An aspartate, ringed in the starting model by side chains from the binder's CDR3 loop, marked the site where a nanobody met the helices of a DUF1311 domain-containing protein from Kingella. All structures and outcomes here came from computer prediction, and real binding may differ.

Target: MKKRATIALVFALIAGSAQANTPAAESEYDPRDYPKMTQCFNAAEQANNGILADFDAQDCYQDEISRQEKRMNAALAKLNARKPAQKAQLKREQARWLNKRKADSDKEFEGPATNGYGVMLKMTADRADALEKRLAR

Starting nanobody: QVQLQESGGGLVQPGGSLRLSCAASGDISSLYVMGWYRQSPGKQRELVATIMNGDITYHVYSVKGRFTISRENAKNAWYLQMNSLKPEDTGVYYCHARKEGQPSSWGQGTQVTVSS

This is the structural model for those sequences.
């Protein structure tokens, strides 16, 4: 069963402004991209008389971010094992990416917490995708 | 589900400090989220701070620079150090944890009151 949920998702980058003064991004997620998170929203809403409380939505985001981080970390481990000569470089790349994710999400945590989680989720899923593509080469 | 027990709440003057503790009934290494929420009268329970992936912390803007979440795996506990407390920090503080595939675990709540 699908319900459309409007979730602020920072998918488009506005050069320079995403790091300093980004307003809240407004975009709809496609439930097909995150089916377990969609199920989580639906279950929480059903348990609360059709109302999705903010802390329940935050829980659902946290679960999905954790799943995407597992994807990302698995890809990193496989890259380290397959290309050990690149391990130090990959560690530096990953540290820079983590710093950027924290900076971008911290900015969005100045508004509703789901905006901050939305940035974390999108950036982590994109990073996992990029590392998996790098593995497939 | 892990059981959570809070301590350290109380009455404090503006500008004062408190340290909240959350004791967990089991090994916290299996939790991917540990956090603190608070609830003021007439409002929803709101996020204060969280630890994700074992060591990555986030603090909401209203507490950033004043509150610090930390954890101690050996004691199966995490903490909220609250400095420079303000009357608007008054509320019931709940510790919060998530483990994959399970509902959130919540503590019973501890009252924090900041008043002169």
């Amino acid at each position: 069963m699908k319900k459309r949920a409007t979730i602020a998702l920072v998918f488009a980058l506005i050069a320079g402004s995403a790091q300093a003064n980004t307003p809240a991004a407004e975009s709809e997620y496609d439930p097909r991209d995150y089916p377990k998170m969609t199920q989580c929203f639906n279950a929480a809403e059903q348990a609360n008389n059709g109302i999705l409380a903010d802390f329940d939505a935050q829980d659902c985001y946290q679960d999905e971010i954790s799943r995407q981080e597992k994807r990302m970390n698995a890809a990193l481990a496989k890259l380290n094992a397959r290309k050990p000569a690149q391990k130090a470089q990959l560690k530096r790349e990953q540290a820079r990416w983590l710093n950027k994710r924290k900076a971008d999400s911290d900015k969005e945590f100045e508004g509703p917490a789901t905006n901050g989680y939305g940035v974390m989720l999108k950036m982590t899923a994109d990073r996992a995708d990029a590392l998996e593509k790098r593995l497939a080469r | 589900q892990v059981q959570l027990q809070e301590s350290g709440g109380g009455l404090v003057q503006p500008g004062g400090s408190l340290r909240l503790s959350c004791a967990a009934s089991g090994d916290i290494s299996s939790l991917y989220v540990m956090g603190w929420y608070r609830q003021s009268p007439g409002k929803q329970r709101e996020l204060v701070a969280t630890i994700m992936n074992g060591d990555i912390t986030y603090h909401v803007y209203s507490v950033k620079g004043r509150f610090t979440i930390s954890r101690e795996n050996a004691k199966n506990a995490w903490y909220l150090q609250m400095n420079s407390l303000k009357p608007e920090d008054t509320g019931v503080y709940y510790c919060h944890a998530r483990k994959e595939g399970q509902p959130s675990s919540w503590g019973q709540g501890t009252q924090v009151t900041v008043s002169s």

Numbering ran sequentially along each chain, without an antibody scheme. That aspartate was the target's Asp59, part of a polar stretch with Gln62 and Asp63. The target also offered a hydrophobic patch of Phe109, Tyr117 and Met120 near the binder's CDR2. Every swap was made in the binder, on the current lead, which began as the starting nanobody.

The first step, Thr57Ile in CDR2, left predicted affinity about the same. Threonine had hydrogen-bonded to the target's Lys102 through its backbone, whereas isoleucine only grazed it. The binder's Asn53 also lost its hydrogen bond to the target's Glu69, while its Trp106 gained packing on the target's Phe55. Thr57 stayed.

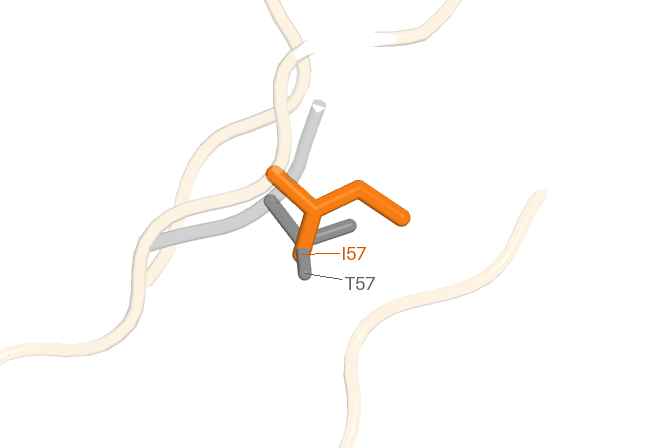
Thr57Ile, with the old side chain gray and the new one orange; target residues, blue in these close-ups, were too distant to draw here. These views use one predicted model apiece and draw its polar contacts as dashes; the description keeps to bonds found in a majority of the models.

Tyr58Phe, next door, made no real difference in silico and was not kept. Without its hydroxyl, the ring still lay against the target's Phe109 and traded Met120 for Tyr117. The hydroxyl seemed dispensable on this greasy surface.

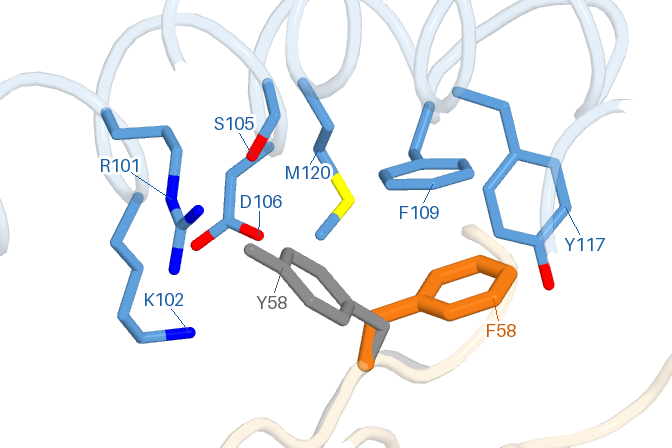
Tyr58Phe beside the target's Phe109, Tyr117 and Met120.

Tyr32Arg in CDR1, together with Tyr58Arg, was predicted to bind far worse. Tyr32 had rested on the target's Gln62, Asp63 and Ser66, hydrogen-bonding to Asp63, while Tyr58 had covered Phe109 and Met120. The variant could not be placed reliably. A charge on the hydrophobic patch may have been costly, but either arginine could have been responsible.

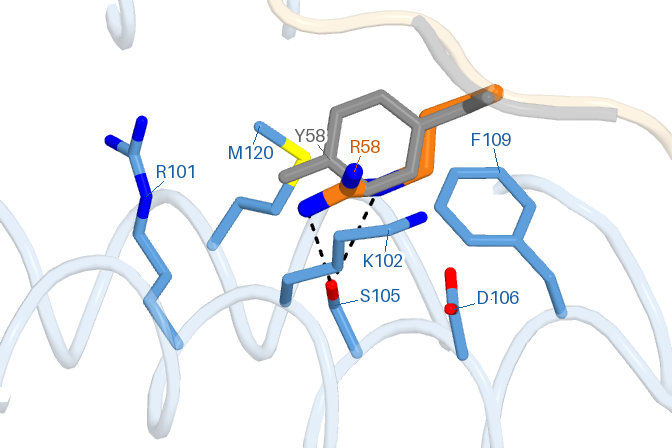
Tyr58Arg near the target's Asp106, Phe109 and Met120.

Arg98Gln in CDR3 was predicted to diminish binding sharply. Arginine had formed salt bridges with the target's Asp59 and Asp63, and glutamine gave no dependable model of the complex. An amide can donate hydrogen bonds but cannot offset the charge of neighbouring carboxylates, which probably explained the drop.

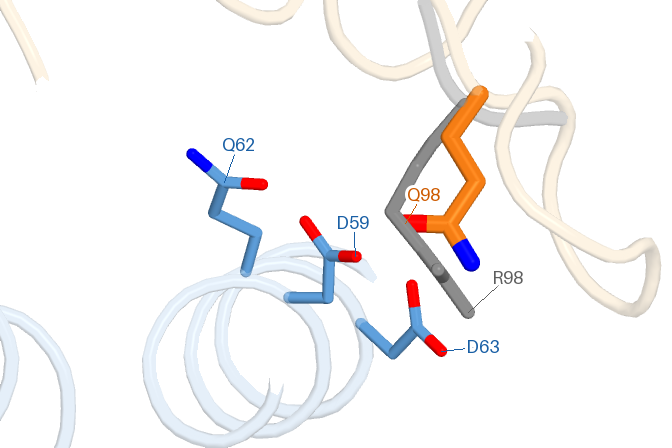
Arg98Gln, laid onto the earlier design's pose, with the target's Asp59, Gln62 and Asp63.

With Arg98Trp, predicted affinity was far lower, and the binding position was again uncertain. A large neutral ring could not recreate the salt bridges, so bulk apparently was no substitute for charge. Arg98 remained.

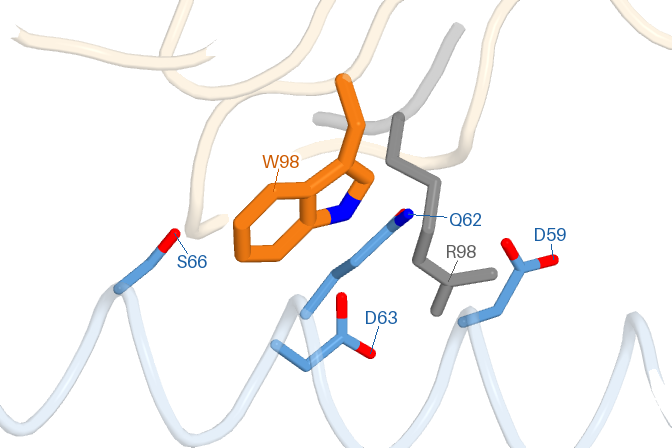
Arg98Trp near the target's Asp59, Gln62, Asp63 and Ser66.

Glu100Trp, further along CDR3, underperformed the current lead in silico. Glutamate had paired with the target's Lys70, while tryptophan lay across Ser66, Arg67 and Lys70. On this basic surface, the extra packing seemingly did not repay the lost salt bridge.

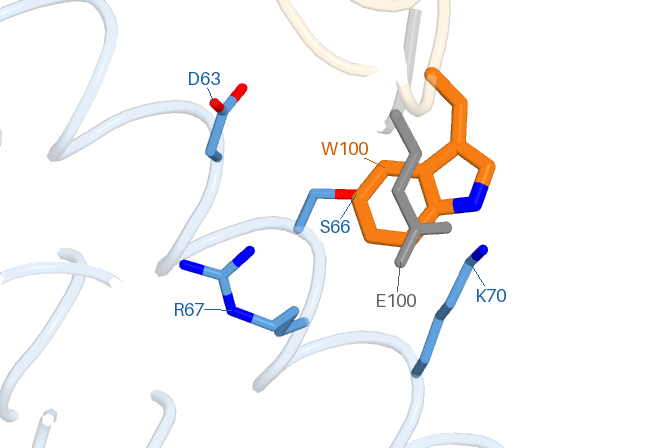
Glu100Trp with the target's Ser66, Arg67 and Lys70.

Tyr58Ala was predicted to bind better and became the current lead. Alanine kept contact with the target's Phe109 but gave up Met120, and the binder's Asn53 lost its bond to the target's Glu69. Those losses did not explain the gain. Perhaps the aromatic ring had been an awkward fit.

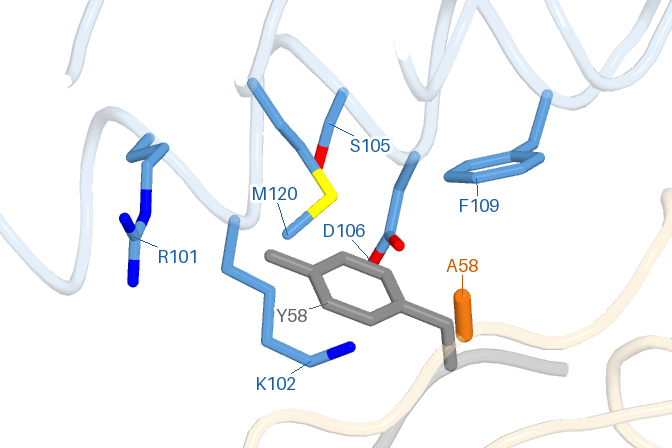
Tyr58Ala beside the target's Phe109 and Met120.

Pairing Ile56Arg in CDR2 with Arg98Pro gave a variant predicted to bind far worse. Ile56 had leaned on the target's Met120, and Arg98 had bridged to Asp59 and Asp63. No trustworthy pose emerged. Proline removed that charge and restricted the backbone, which might have been enough, so the effect of Arg56 remained unknown.

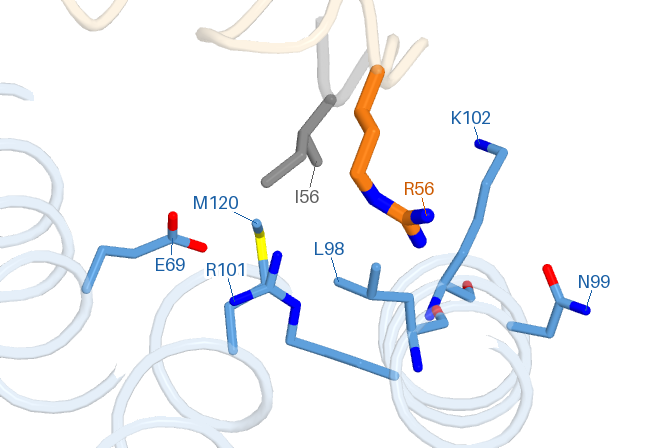
Ile56Arg, laid onto the earlier design's pose, near the target's Glu69, Arg101, Lys102 and Met120.

Arg98Lys performed about as well as the current lead in silico. Lysine preserved the salt bridges to the target's Asp59 and Asp63. Nearby, the binder's His96 lost its hydrogen bond to the target's Asp59, while Glu100 gained one to the target's Ser66. Set beside the neutral replacements, this suggested that positive charge was what position 98 needed. The lead kept arginine.

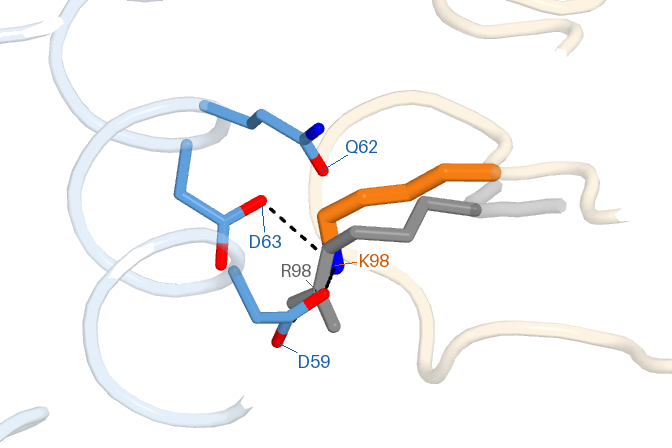
Arg98Lys facing the target's Asp59, Gln62 and Asp63.

Predicted affinity was lower for Val33Leu in CDR1 combined with Ala58Gly. Leucine touched the target's Gln62 as valine had, but glycine hardly reached Phe109, and the binder's Met52 came away from the target's Tyr117 and Met120. Thinner cover of the hydrophobic patch was a plausible cause, though neither swap was tested alone.

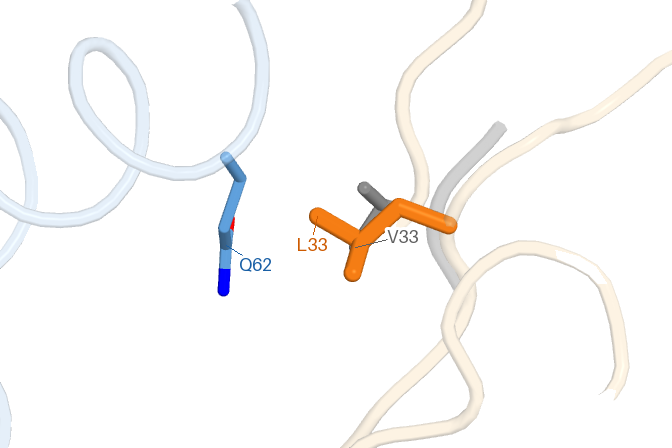
Val33Leu next to the target's Gln62.

Thr50Phe in CDR2 had little effect on predicted binding and was not carried forward. Threonine had only brushed the target's Gln62 and Tyr117, whereas phenylalanine settled against Phe109 and Tyr117. Meanwhile, the binder's Met52 lost the target's Tyr117 and Met120, so the ring may simply have exchanged one set of hydrophobic contacts for another.

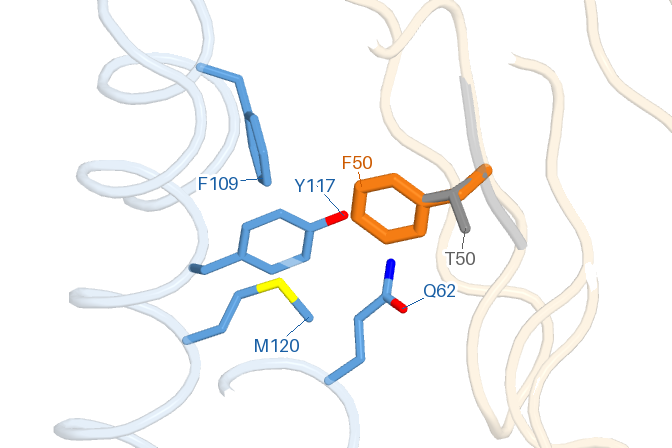
Thr50Phe among the target's Gln62, Phe109, Tyr117 and Met120.

Met52Leu with Ala58Trp was predicted to diminish binding. Methionine had spanned the target's Gln62, Ile65, Tyr117 and Met120, and leucine retained only Ile65. Tryptophan spread over Phe109, Tyr117 and Met120, yet the pair still fell short. The branched leucine may have lacked reach, or the large ring may have crowded it out.

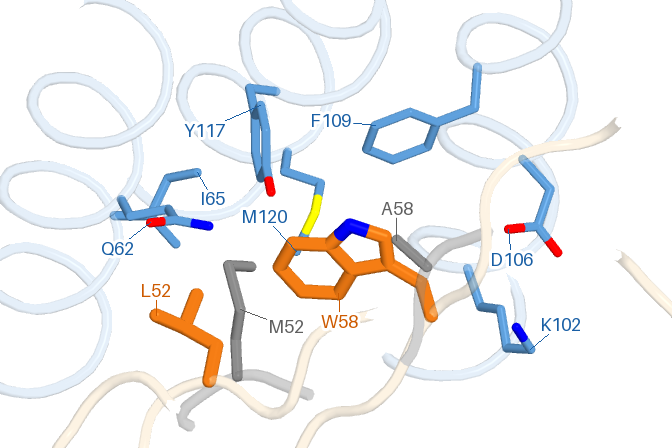
Met52Leu and Ala58Trp with the target's Gln62, Ile65, Phe109, Tyr117 and Met120.

The step combining His59Tyr in CDR2 and Ser104Asn in CDR3 underperformed in silico. Tyrosine, like histidine, only skimmed the target's Phe109, and asparagine kept serine's hydrogen bond to the target's Asp59. Elsewhere, the binder's His96 lost its bond to that aspartate and Met52 left the target's Ile65, although Glu100 gained a salt bridge to the target's Arg67. These mixed changes offered no clear explanation.

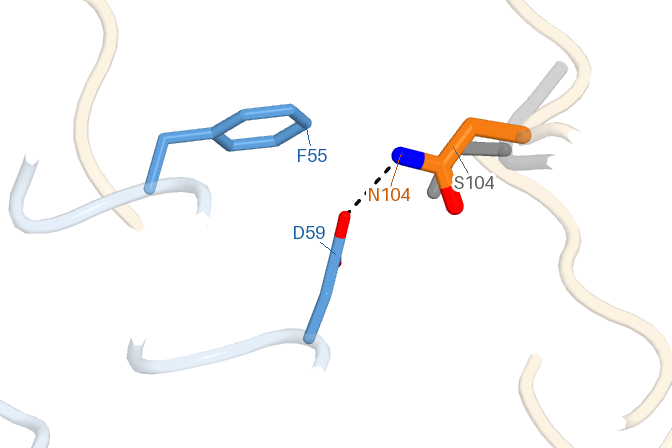
Ser104Asn near the target's Phe55 and Asp59.

Met52Ile plus Arg98Lys was predicted to bind worse. Isoleucine held the target's Tyr117 and Met120 but lost Gln62 and Ile65, while lysine behaved as before. Since Arg98Lys alone had been about neutral on this lead, Met52Ile was the likelier cause. Like leucine, isoleucine covered only part of the surface that the longer, flexible methionine had reached.

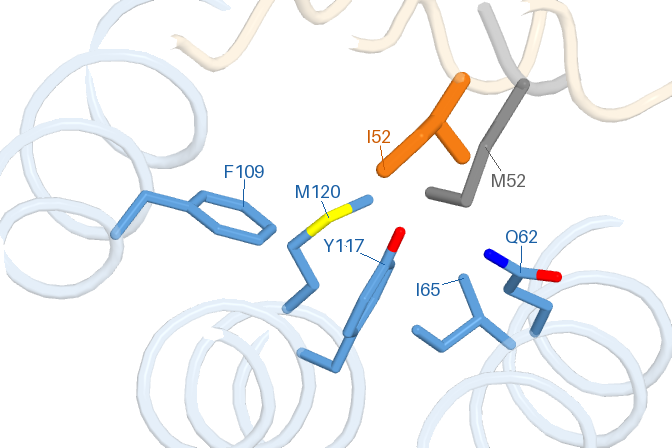
Met52Ile among the target's Gln62, Ile65, Tyr117 and Met120.

Asp55Glu and Ala58Ile, both in CDR2, were together predicted to boost binding greatly, and both entered the current lead. Neither acid at the binder's position 55 made steady contact with the target. Isoleucine kept the target's Phe109 and added Tyr117. The binder's Asn53 regained its bond to the target's Glu69, and Glu100 gained packing against the target's Asp63 and Arg67. A medium aliphatic side chain may have fitted the patch better than a methyl or a ring, but an indirect contribution from Glu55 could not be excluded.

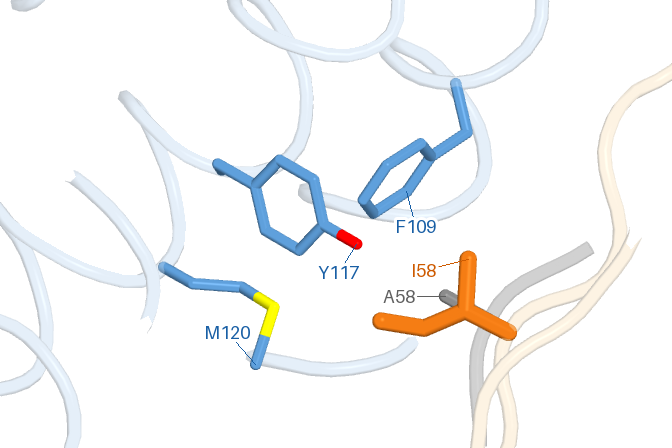
Ala58Ile beside the target's Phe109, Tyr117 and Met120.

Ile56Val left predicted affinity essentially unchanged and was not kept. Isoleucine by now only grazed the target's Glu69, Arg101 and Met120, and valine still brushed the latter two. The binder's Thr57 regained its backbone bond to the target's Lys102. At this fringe position, one methylene apparently mattered little.

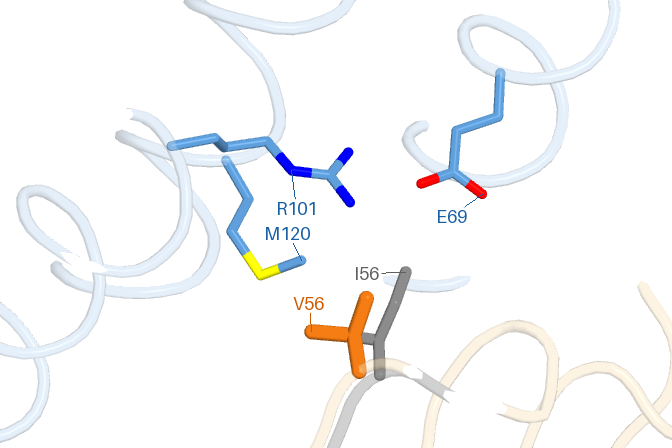
Ile56Val near the target's Glu69, Arg101 and Met120.

For Ile58Val with Ser104His, predicted affinity was far lower. Valine stayed on the target's Phe109 but traded Tyr117 for Met120, and histidine still hydrogen-bonded to Asp59. The binder's Gln44 and Asn53 lost their hydrogen bonds to the target's Asp54 backbone and Glu69, respectively. Such scattered losses suggested that the binder had shifted, though either swap could have caused it.

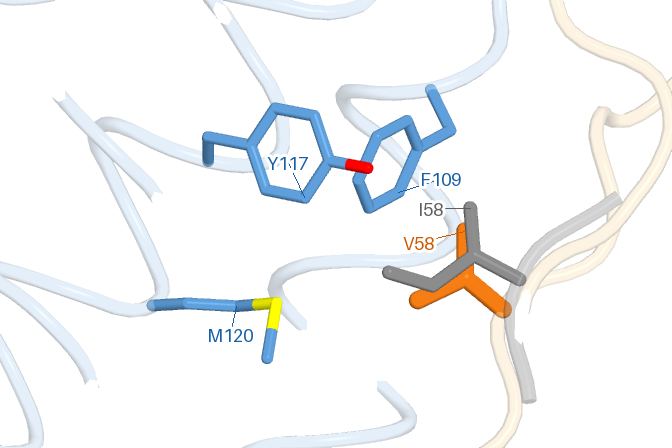
Ile58Val beside the target's Phe109, Tyr117 and Met120.

The best design overall differed from the start by Asp55Glu and Tyr58Ile. It was predicted to bind far better than the starting nanobody, with a confidently modelled interface.

Final nanobody: QVQLQESGGGLVQPGGSLRLSCAASGDISSLYVMGWYRQSPGKQRELVATIMNGEITIHVYSVKGRFTISRENAKNAWYLQMNSLKPEDTGVYYCHARKEGQPSSWGQGTQVTVSS

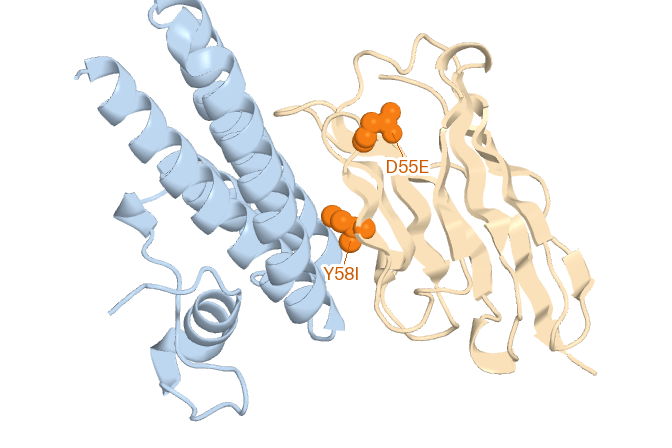
The whole final complex, with the target pale blue, the binder pale orange and the side chains that differ from the start as orange spheres.

The predictions favored a binder that matched the target's charges. Position 98 needed arginine or lysine against the target's Asp59 and Asp63, and glutamate at 100 suited the target's Arg67 and Lys70 better than tryptophan did. On the hydrophobic side, they favored methionine at 52, reaching from the target's Gln62 and Ile65 to Tyr117 and Met120. Position 58 did best with isoleucine on the target's Phe109 and Tyr117, though that was seen only alongside Glu55.

The best model also retained the binder's Tyr32 against the target's Asp63, and His96 and Ser104 on the target's Asp59. Its untested framework contacts included Tyr37 and Arg45 on the target's Phe55, and Leu47 on the target's Tyr117.

Above all, the predictions argued against a neutral residue at 98. More tentatively, because those swaps came in pairs, they disfavored branched residues at 52, larger ones at 104, and arginine, glycine, valine or tryptophan at 58. Extra bulk was no reliable gain, since new rings at 50 and 100 added packing without raising predicted affinity.